Antibody variants against a CheY-like chemotaxis protein

The starting design is an antibody Fv that sits against several helices and loops of its target, a CheY-like chemotaxis protein from Flavobacteriales.

Target: MSYHRILQIDDDSDDCELFLEALEAVSTVNYTAIYNPIEALRKLLQKEIEPDIIFLDLNMPIMSGIEFLTEIKKDIKLREIPIIIYSTSQLEDIIREAKEYGAQDFISKPNNFNELKNILKQYVVAD

Starting design: VH: QVQLVQSGAEVKKPGASVKVSCKAFGYTFIDHTMHWVRQAPGQGLEWVGWIYPEFDIIMYAQKFQGRVTMTRDTSISTAYMELSRLRSDDTAVYYCARLDNDDFPLDIWGQGTMVTVSS VL: DIQMTQSPSSVSASVGDRVTIACRASESIGSRLNWYQQRPGKAPQLLIYAASSLQSGVPSRFSGSGSGTDFTLTINSLQPEDFATYYCQQDRRSPYTFGGGTKLEIK

In silico complex, binder last:
Amino acid sequence: MSYHRILQIDDDSDDCELFLEALEAVSTVNYTAIYNPIEALRKLLQKEIEPDIIFLDLNMPIMSGIEFLTEIKKDIKLREIPIIIYSTSQLEDIIREAKEYGAQDFISKPNNFNELKNILKQYVVAD
Amino acid sequence: QVQLVQSGAEVKKPGASVKVSCKAFGYTFIDHTMHWVRQAPGQGLEWVGWIYPEFDIIMYAQKFQGRVTMTRDTSISTAYMELSRLRSDDTAVYYCARLDNDDFPLDIWGQGTMVTVSS
Amino acid sequence: DIQMTQSPSSVSASVGDRVTIACRASESIGSRLNWYQQRPGKAPQLLIYAASSLQSGVPSRFSGSGSGTDFTLTINSLQPEDFATYYCQQDRRSPYTFGGGTKLEIK
């Protein structure tokens, strides 16, 4: 699976900048960052953005990643978009809960840039 | 210019319901979540929940699940909170508050609505 | 849920004093902490967001500091209008929780 329209939902602008830098090092895909989960949900529901994959933080203001998953899975078209949790957490109970709520995968945010690049290649470099 | 204006004080008996309104002025009502926070006399602040008016998306604090209903009428830029099966410990001032979309504090508060529940 | 503990619960002080109010989160919240001022009979008003950012129109004698679990609100050169109750609030994740409040009283 090689994705071309990446949406990252994360309130931490530094994490978004690092993610984009790593993404650009390994691909030329379309990237959008949205820091407010309600804004992200609104734009998705109104078709202002149409990603083919979402990277989603768990701990955000207003709406957690789990709450975001719950809302997006209510929409018949949006629930087909793969959602990858991208979070600092490594707790097994949190990982299990995210997958029960329909996350396709769970990635713990890496500590170094080369590791981040290697992770992103799995999604944006052709098999 | 930006303000939230709430409905007037209410006196209710145990077991009744109350519906508090919050009308928004000076900003685009549907662009911001509206939060509800209550304060019992002499006590601190307690979050009740929020509504996102554009799509009627709602989150309640678990403590209020099953007794609170948040609604809105976008044609008059008004949010509502209804609390049912009232008990004496629901006596409080109920505030609506707007969330800032960029940094997420509650940046604009209504004046509060006193709800008194007495037997 | 993230518990927010404020200390002290009350402070007596005089005009011109420097006052410090502490707030502690039960887990790391980064800088996701807000401070509100509530004068008697009034709604809360936002003072500080993101731990240290001063809301527009708030006097510069107010400042916030801290990150992680330990946060401080400082009022330099206390004024008569500053006698109020102060609340911290985390917005790292739902449910949003407030500290118990610190009442600042005239000595």

Numbering runs sequentially along each chain, not by an antibody scheme. Heavy-chain CDR-H2 lies along the target's helices, touching I38, L41, R42, L45, Q46, E67 and E71. Heavy-chain W50, L99 and F104 and light-chain Y96 gather around target loop residue I62, while light-chain R92 hydrogen-bonds to the backbone of target N59.

Every structure and every effect on binding here is computed, not measured. Each design is built from the working design, the best so far, and compared with it.

1. Heavy-chain L99, in CDR-H3, rests against target I62. What happens to binding in the L99A variant? Result: It is predicted to go down, and the replacement is dropped. No reliable pose emerges, but alanine is probably too short to cover the hydrophobic side chain of I62.

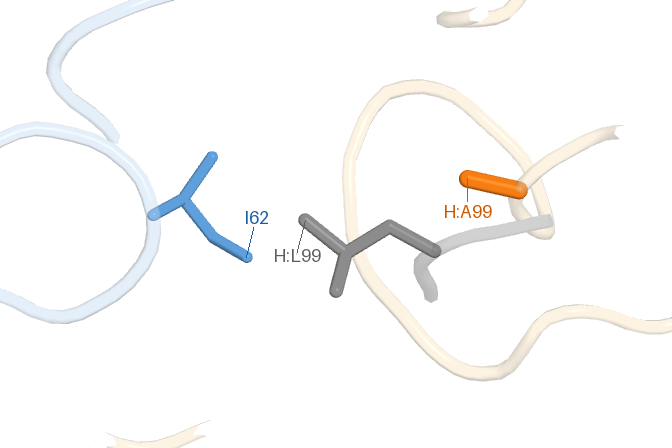
Heavy-chain L99A beside target I62, with the old side chain gray, the new one orange and the target blue. Dashes in these pictures mark polar contacts in a single prediction; only those that persist from model to model count as bonds in the text.

2. This design combines heavy-chain Y52T, E54W and M59K. Y52 contacts target I38, E54 lies against target R42 and hydrogen-bonds to Q46, and M59 touches target E67. Claim: this variant binds better than the working design. Agree or disagree? Result: Disagree; it is predicted to bind worse and is set aside. Its placement is uncertain. Losing the aromatic ring over I38 may matter, but no single replacement can be blamed.

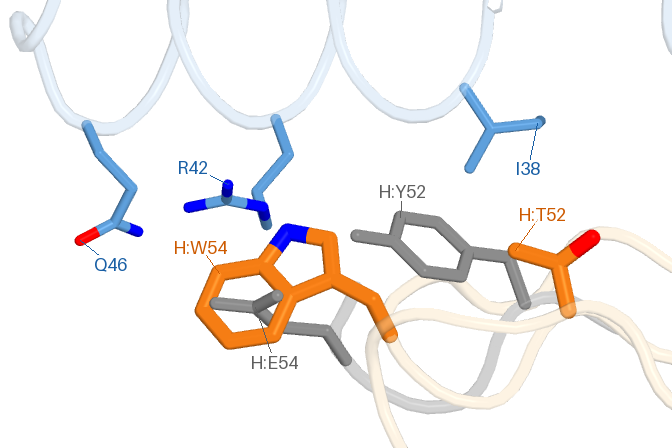
Heavy-chain E54W and Y52T with target I38, R42 and Q46.

3. Heavy-chain F104N comes with light-chain R32Y and S94P. F104 covers target N36, P61 and I62, R32 grazes target D11 and P61, and S94 has no lasting contact. How does this variant stack up against the working design? Result: Far behind it in predicted binding, so nothing is kept. Without a dependable pose, one can only infer that trading a broad hydrophobic ring for a small amide contributes.

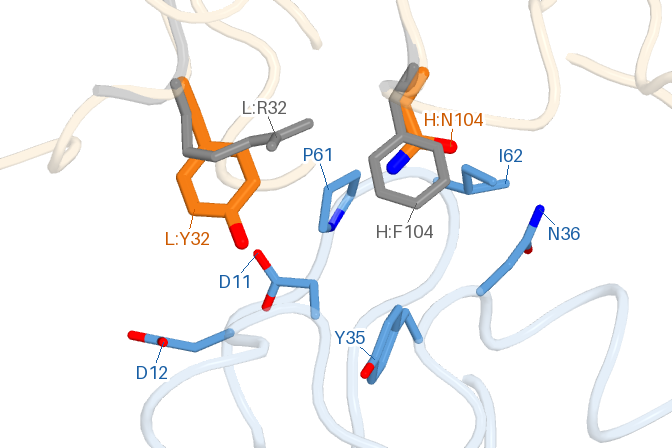
Heavy-chain F104N and light-chain R32Y, overlaid on the earlier pose, near target D11, N36, P61 and I62.

4. Light-chain R32, in CDR-L1, only brushes target D11 and P61. What happens to binding in the R32N variant? Result: It is expected to fall, and the starting design stays. The variant cannot be placed with confidence. Perhaps the shorter asparagine cannot reach these target residues.

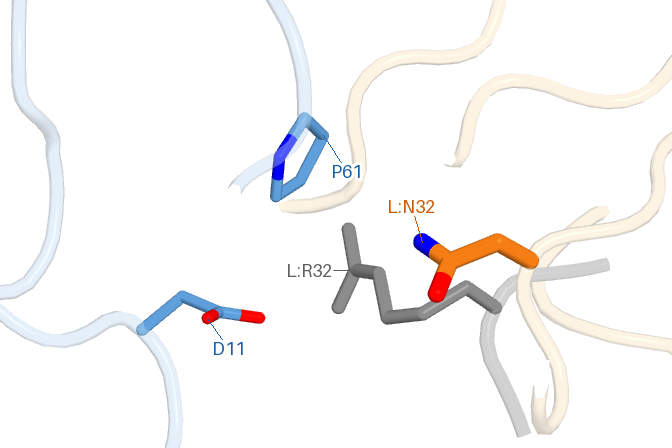
Light-chain R32N with target D11 and P61.

5. Heavy-chain L99N joins light-chain R92S and S94V. L99 touches target I62, R92 lies against target N59 and bonds to its backbone, and S94 has no regular partner. Claim: this variant is the better binder. Agree or disagree? Result: Disagree; its predicted binding is far worse, and it is discarded. No trustworthy pose is available. Giving up a hydrophobic contact and a backbone hydrogen bond together could explain the drop.

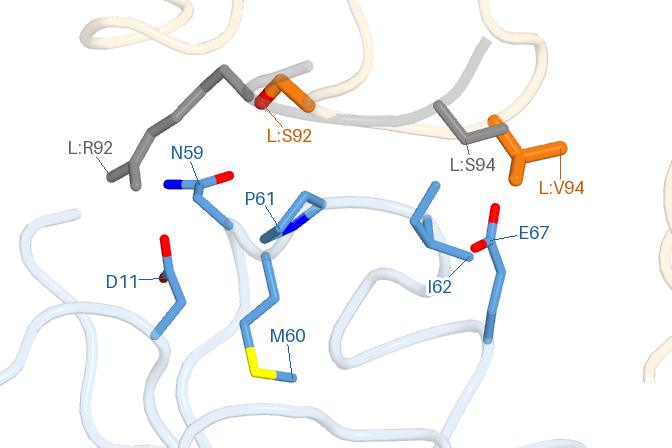
Light-chain R92S and S94V near target N59, M60, P61 and I62.

6. Light-chain G30, in CDR-L1, makes no consistent contact with the target. How does the G30R variant stack up against the working design? Result: Ahead of it in predicted binding, so it becomes the working design. The arginine forms salt bridges with target D11 and D12 and lies against D12. Its long, positively charged side chain apparently reaches an acidic patch that glycine leaves unused.

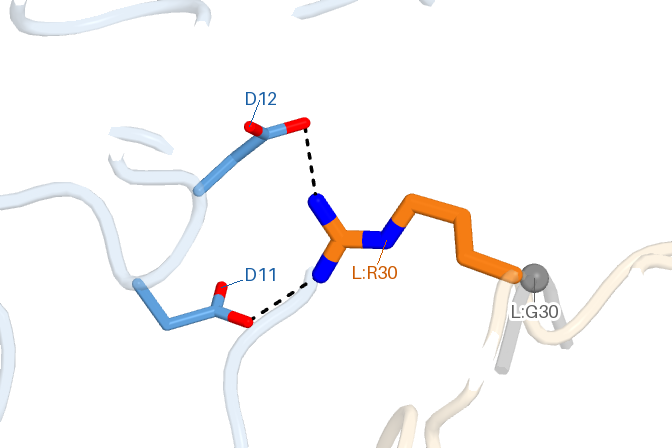
Light-chain G30R with target D11 and D12.

7. Heavy-chain F55 lies across R42, L45 and Q46 on a target helix. What happens to binding in the F55V variant? Result: It is predicted to weaken, so F55 stays. Valine keeps only the L45 contact. It is still hydrophobic, but seems too small to span this stretch of helix.

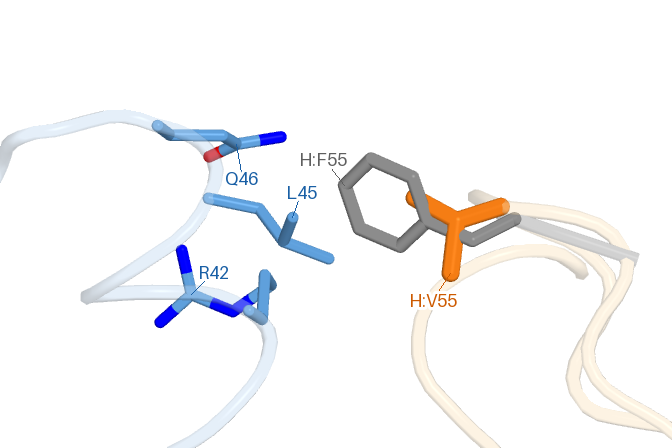
Heavy-chain F55V with target R42, L45 and Q46.

8. Heavy-chain Y52W accompanies light-chain R30Y and R32Y. Y52 touches target I38, R30 pairs with target D11 and D12, and R32 now rests on target P61. Claim: this variant binds better than the working design. Agree or disagree? Result: Disagree; its computed binding is worse, and it is not kept. Heavy-chain W52 reaches target I38, L41 and R42, while light-chain Y32 hydrogen-bonds to D11 and light-chain R92 gains a salt bridge there. However, light-chain Y30 finds no stable contact, and heavy-chain T33 and W50 lose touch with I38. These losses plausibly outweigh the gains.

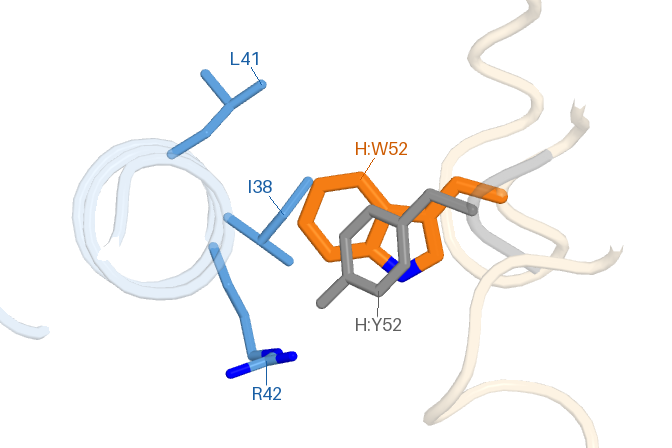
Heavy-chain Y52W with target I38, L41 and R42.

9. This design makes light-chain R32Y, R93L and S94M. R32 rests on target P61, R93 rests on target N59, and S94 skims target M60 and E67. How does it compare with the working design? Result: It is predicted to come out ahead, and all three replacements carry forward. Y32 keeps the P61 contact and hydrogen-bonds to target D11, L93 stays against N59, and M94 reaches target I62, although light-chain Y96 loses its bond to the I62 backbone. The tyrosine hydroxyl and the added hydrophobic cover may both help, but their shares cannot be separated.

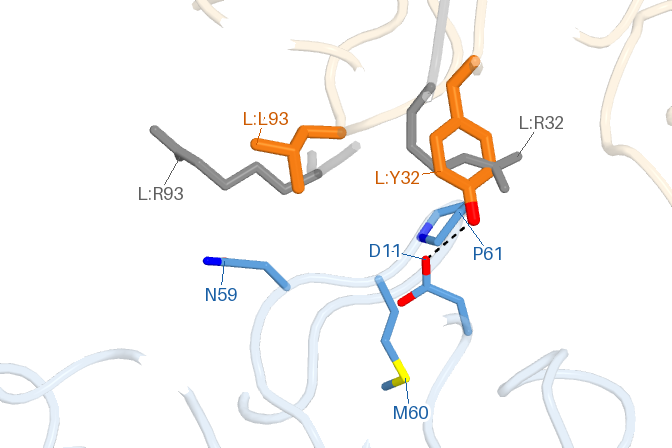
Light-chain R32Y and R93L with target D11, N59, M60 and P61.

10. Light-chain Y32A, D91T and L93I are made together. Y32 engages target D11 and P61, D91 grazes P61, and L93 contacts target N59. What happens to binding? Result: It is predicted to fall sharply, and the variant is dropped. A32 and I93 make no sustained contact, while T91 still only grazes P61. Light-chain Y96 regains its packing and hydrogen bond at target I62, but this apparently cannot offset the contacts lost at D11, P61 and N59.

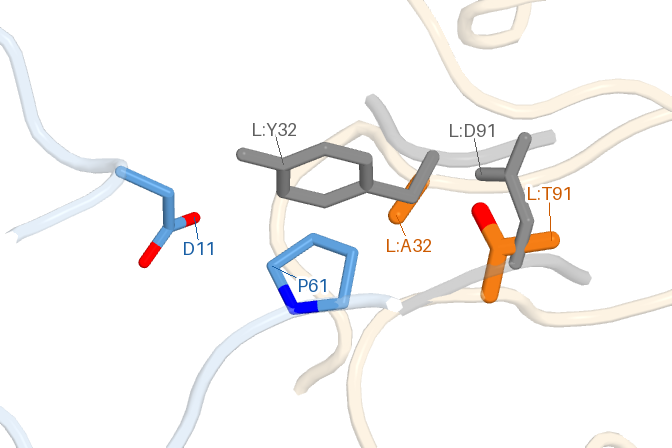
Light-chain Y32A and D91T with target D11 and P61.

11. Heavy-chain M59N comes with light-chain D91A and Y96F. M59 lies against target E67, while D91 and Y96 just brush target P61 and I62, respectively. Claim: this variant is the better binder. Agree or disagree? Result: Agree; it is predicted to bind better and becomes the working design. Heavy-chain N59 hydrogen-bonds to E67. Light-chain A91 still brushes P61, light-chain F96 has no steady partner, and heavy-chain I57 loses contact with target L41. An amide may suit the charged glutamate better than methionine does, though the light-chain replacements could also contribute.

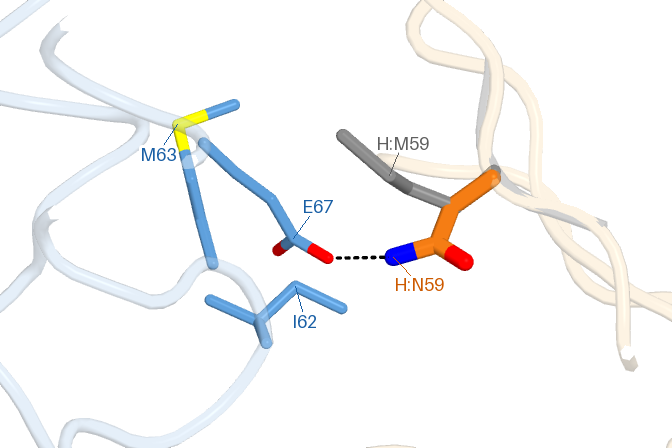
Heavy-chain M59N with target I62, M63 and E67.

12. Heavy-chain W50 nestles against target I38, I62 and M63 and hydrogen-bonds to the I62 backbone. How does the W50F variant stack up against the working design? Result: Behind it in modelled binding, so W50 stays. F50 touches only I62, which light-chain F96 now also contacts. Phenylalanine has a smaller ring and lacks tryptophan's NH donor, which probably explains the decline.

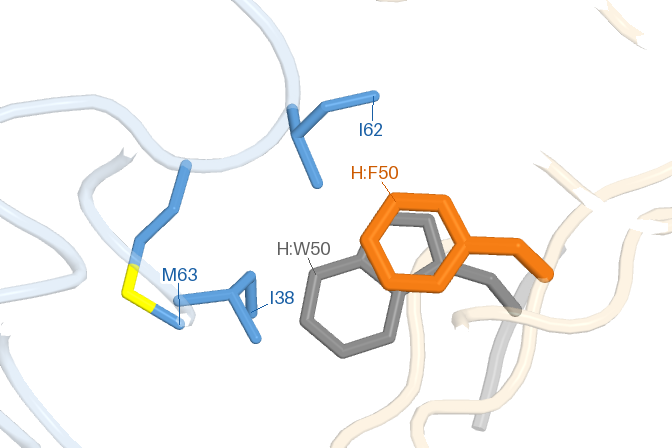
Heavy-chain W50F with target I38, I62 and M63.

13. Heavy-chain F55L joins light-chain L93R and M94T. F55 now contacts target R42 and L45, L93 contacts target N59, and M94 contacts target I62. What happens to binding? Result: It is predicted to stay about the same, and the working design is unchanged. L55 lies on target L41 and L45, T94 keeps the I62 contact, and R93 only skims target M60. Leucine may be large enough to stand in for the ring, although opposing effects could be cancelling.

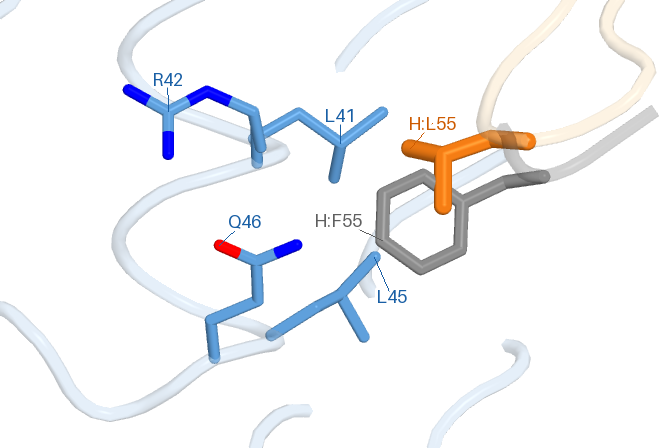
Heavy-chain F55L with target L41, R42, L45 and Q46.

14. Light-chain Y32 hydrogen-bonds to target D11 and rests on target P61. Claim: the Y32H variant binds better than the working design. Agree or disagree? Result: Disagree; it is expected to bind worse, so Y32 stays. Histidine makes only glancing contact with both residues. This suggests that tyrosine's length matters, letting its hydroxyl reach the aspartate while its ring covers the proline.

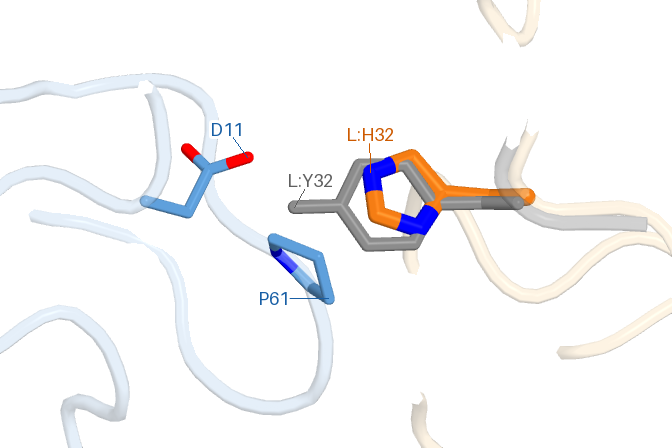
Light-chain Y32H with target D11 and P61.

15. Heavy-chain E54H and I57R accompany light-chain A91S. E54 hydrogen-bonds to target Q46, I57 lies against target E71, and A91 grazes target P61. How does this variant stack up against the working design? Result: Behind it in predicted binding, and it is not kept. H54 retains the Q46 bond and touches target R42, R57 forms a salt bridge with E71, and S91 still grazes P61. Heavy-chain T33 also gains contact with target I62. These contacts do not explain the decline.

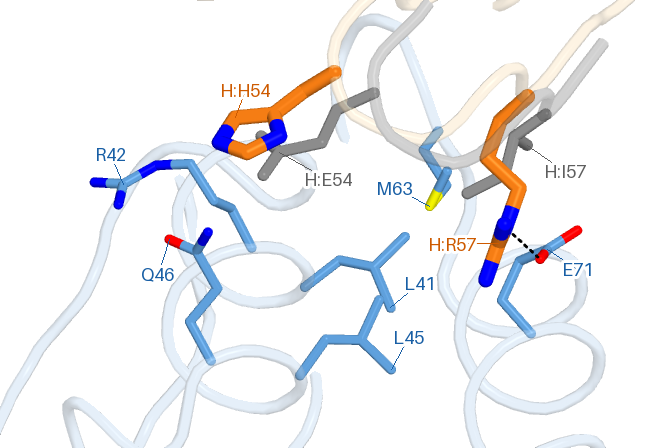
Heavy-chain I57R and E54H near target L41, R42, Q46 and E71.

The best overall is design 11, which has a confidently modelled interface and is predicted to bind far better than the start. It carries heavy-chain M59N and light-chain G30R, R32Y, D91A, R93L, S94M and Y96F.

Final design: VH: QVQLVQSGAEVKKPGASVKVSCKAFGYTFIDHTMHWVRQAPGQGLEWVGWIYPEFDIINYAQKFQGRVTMTRDTSISTAYMELSRLRSDDTAVYYCARLDNDDFPLDIWGQGTMVTVSS VL: DIQMTQSPSSVSASVGDRVTIACRASESIRSYLNWYQQRPGKAPQLLIYAASSLQSGVPSRFSGSGSGTDFTLTINSLQPEDFATYYCQQARLMPFTFGGGTKLEIK

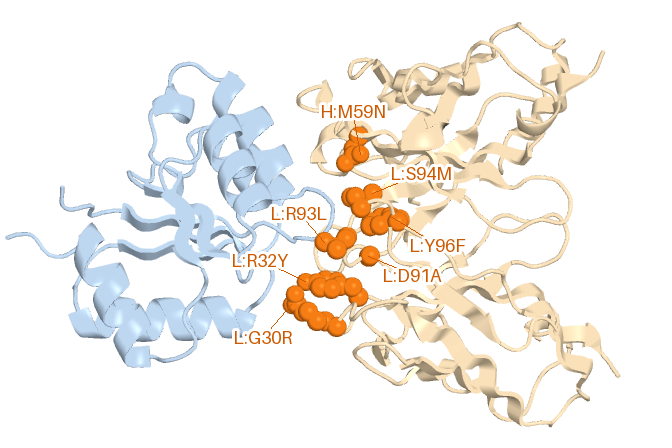
The whole final complex, with the target pale blue, the binder pale orange and side chains that differ from the start as orange spheres.

The predictions favor a binder that surrounds target P61 and I62 with large hydrophobic side chains. Single replacements support tryptophan at heavy-chain 50, which also bonds to the target backbone, and leucine at heavy-chain 99. Heavy-chain F104 belongs to the same cluster, and light-chain R92 holds target N59 nearby, though evidence for both comes from combined replacements. On the helices, heavy-chain 55 favors a sizeable hydrophobic residue, phenylalanine or possibly leucine, and a hydrogen-bonding amide at heavy-chain 59 appears to suit target E67.

At the target's acidic D11 and D12, the predictions favor arginine at light-chain 30 and tyrosine at light-chain 32. They argue against shortening these side chains, giving up the positive charge at position 30, or putting small or polar residues at heavy-chain 99 and 104. An added salt bridge or a bigger ring is not enough to ensure better predicted binding.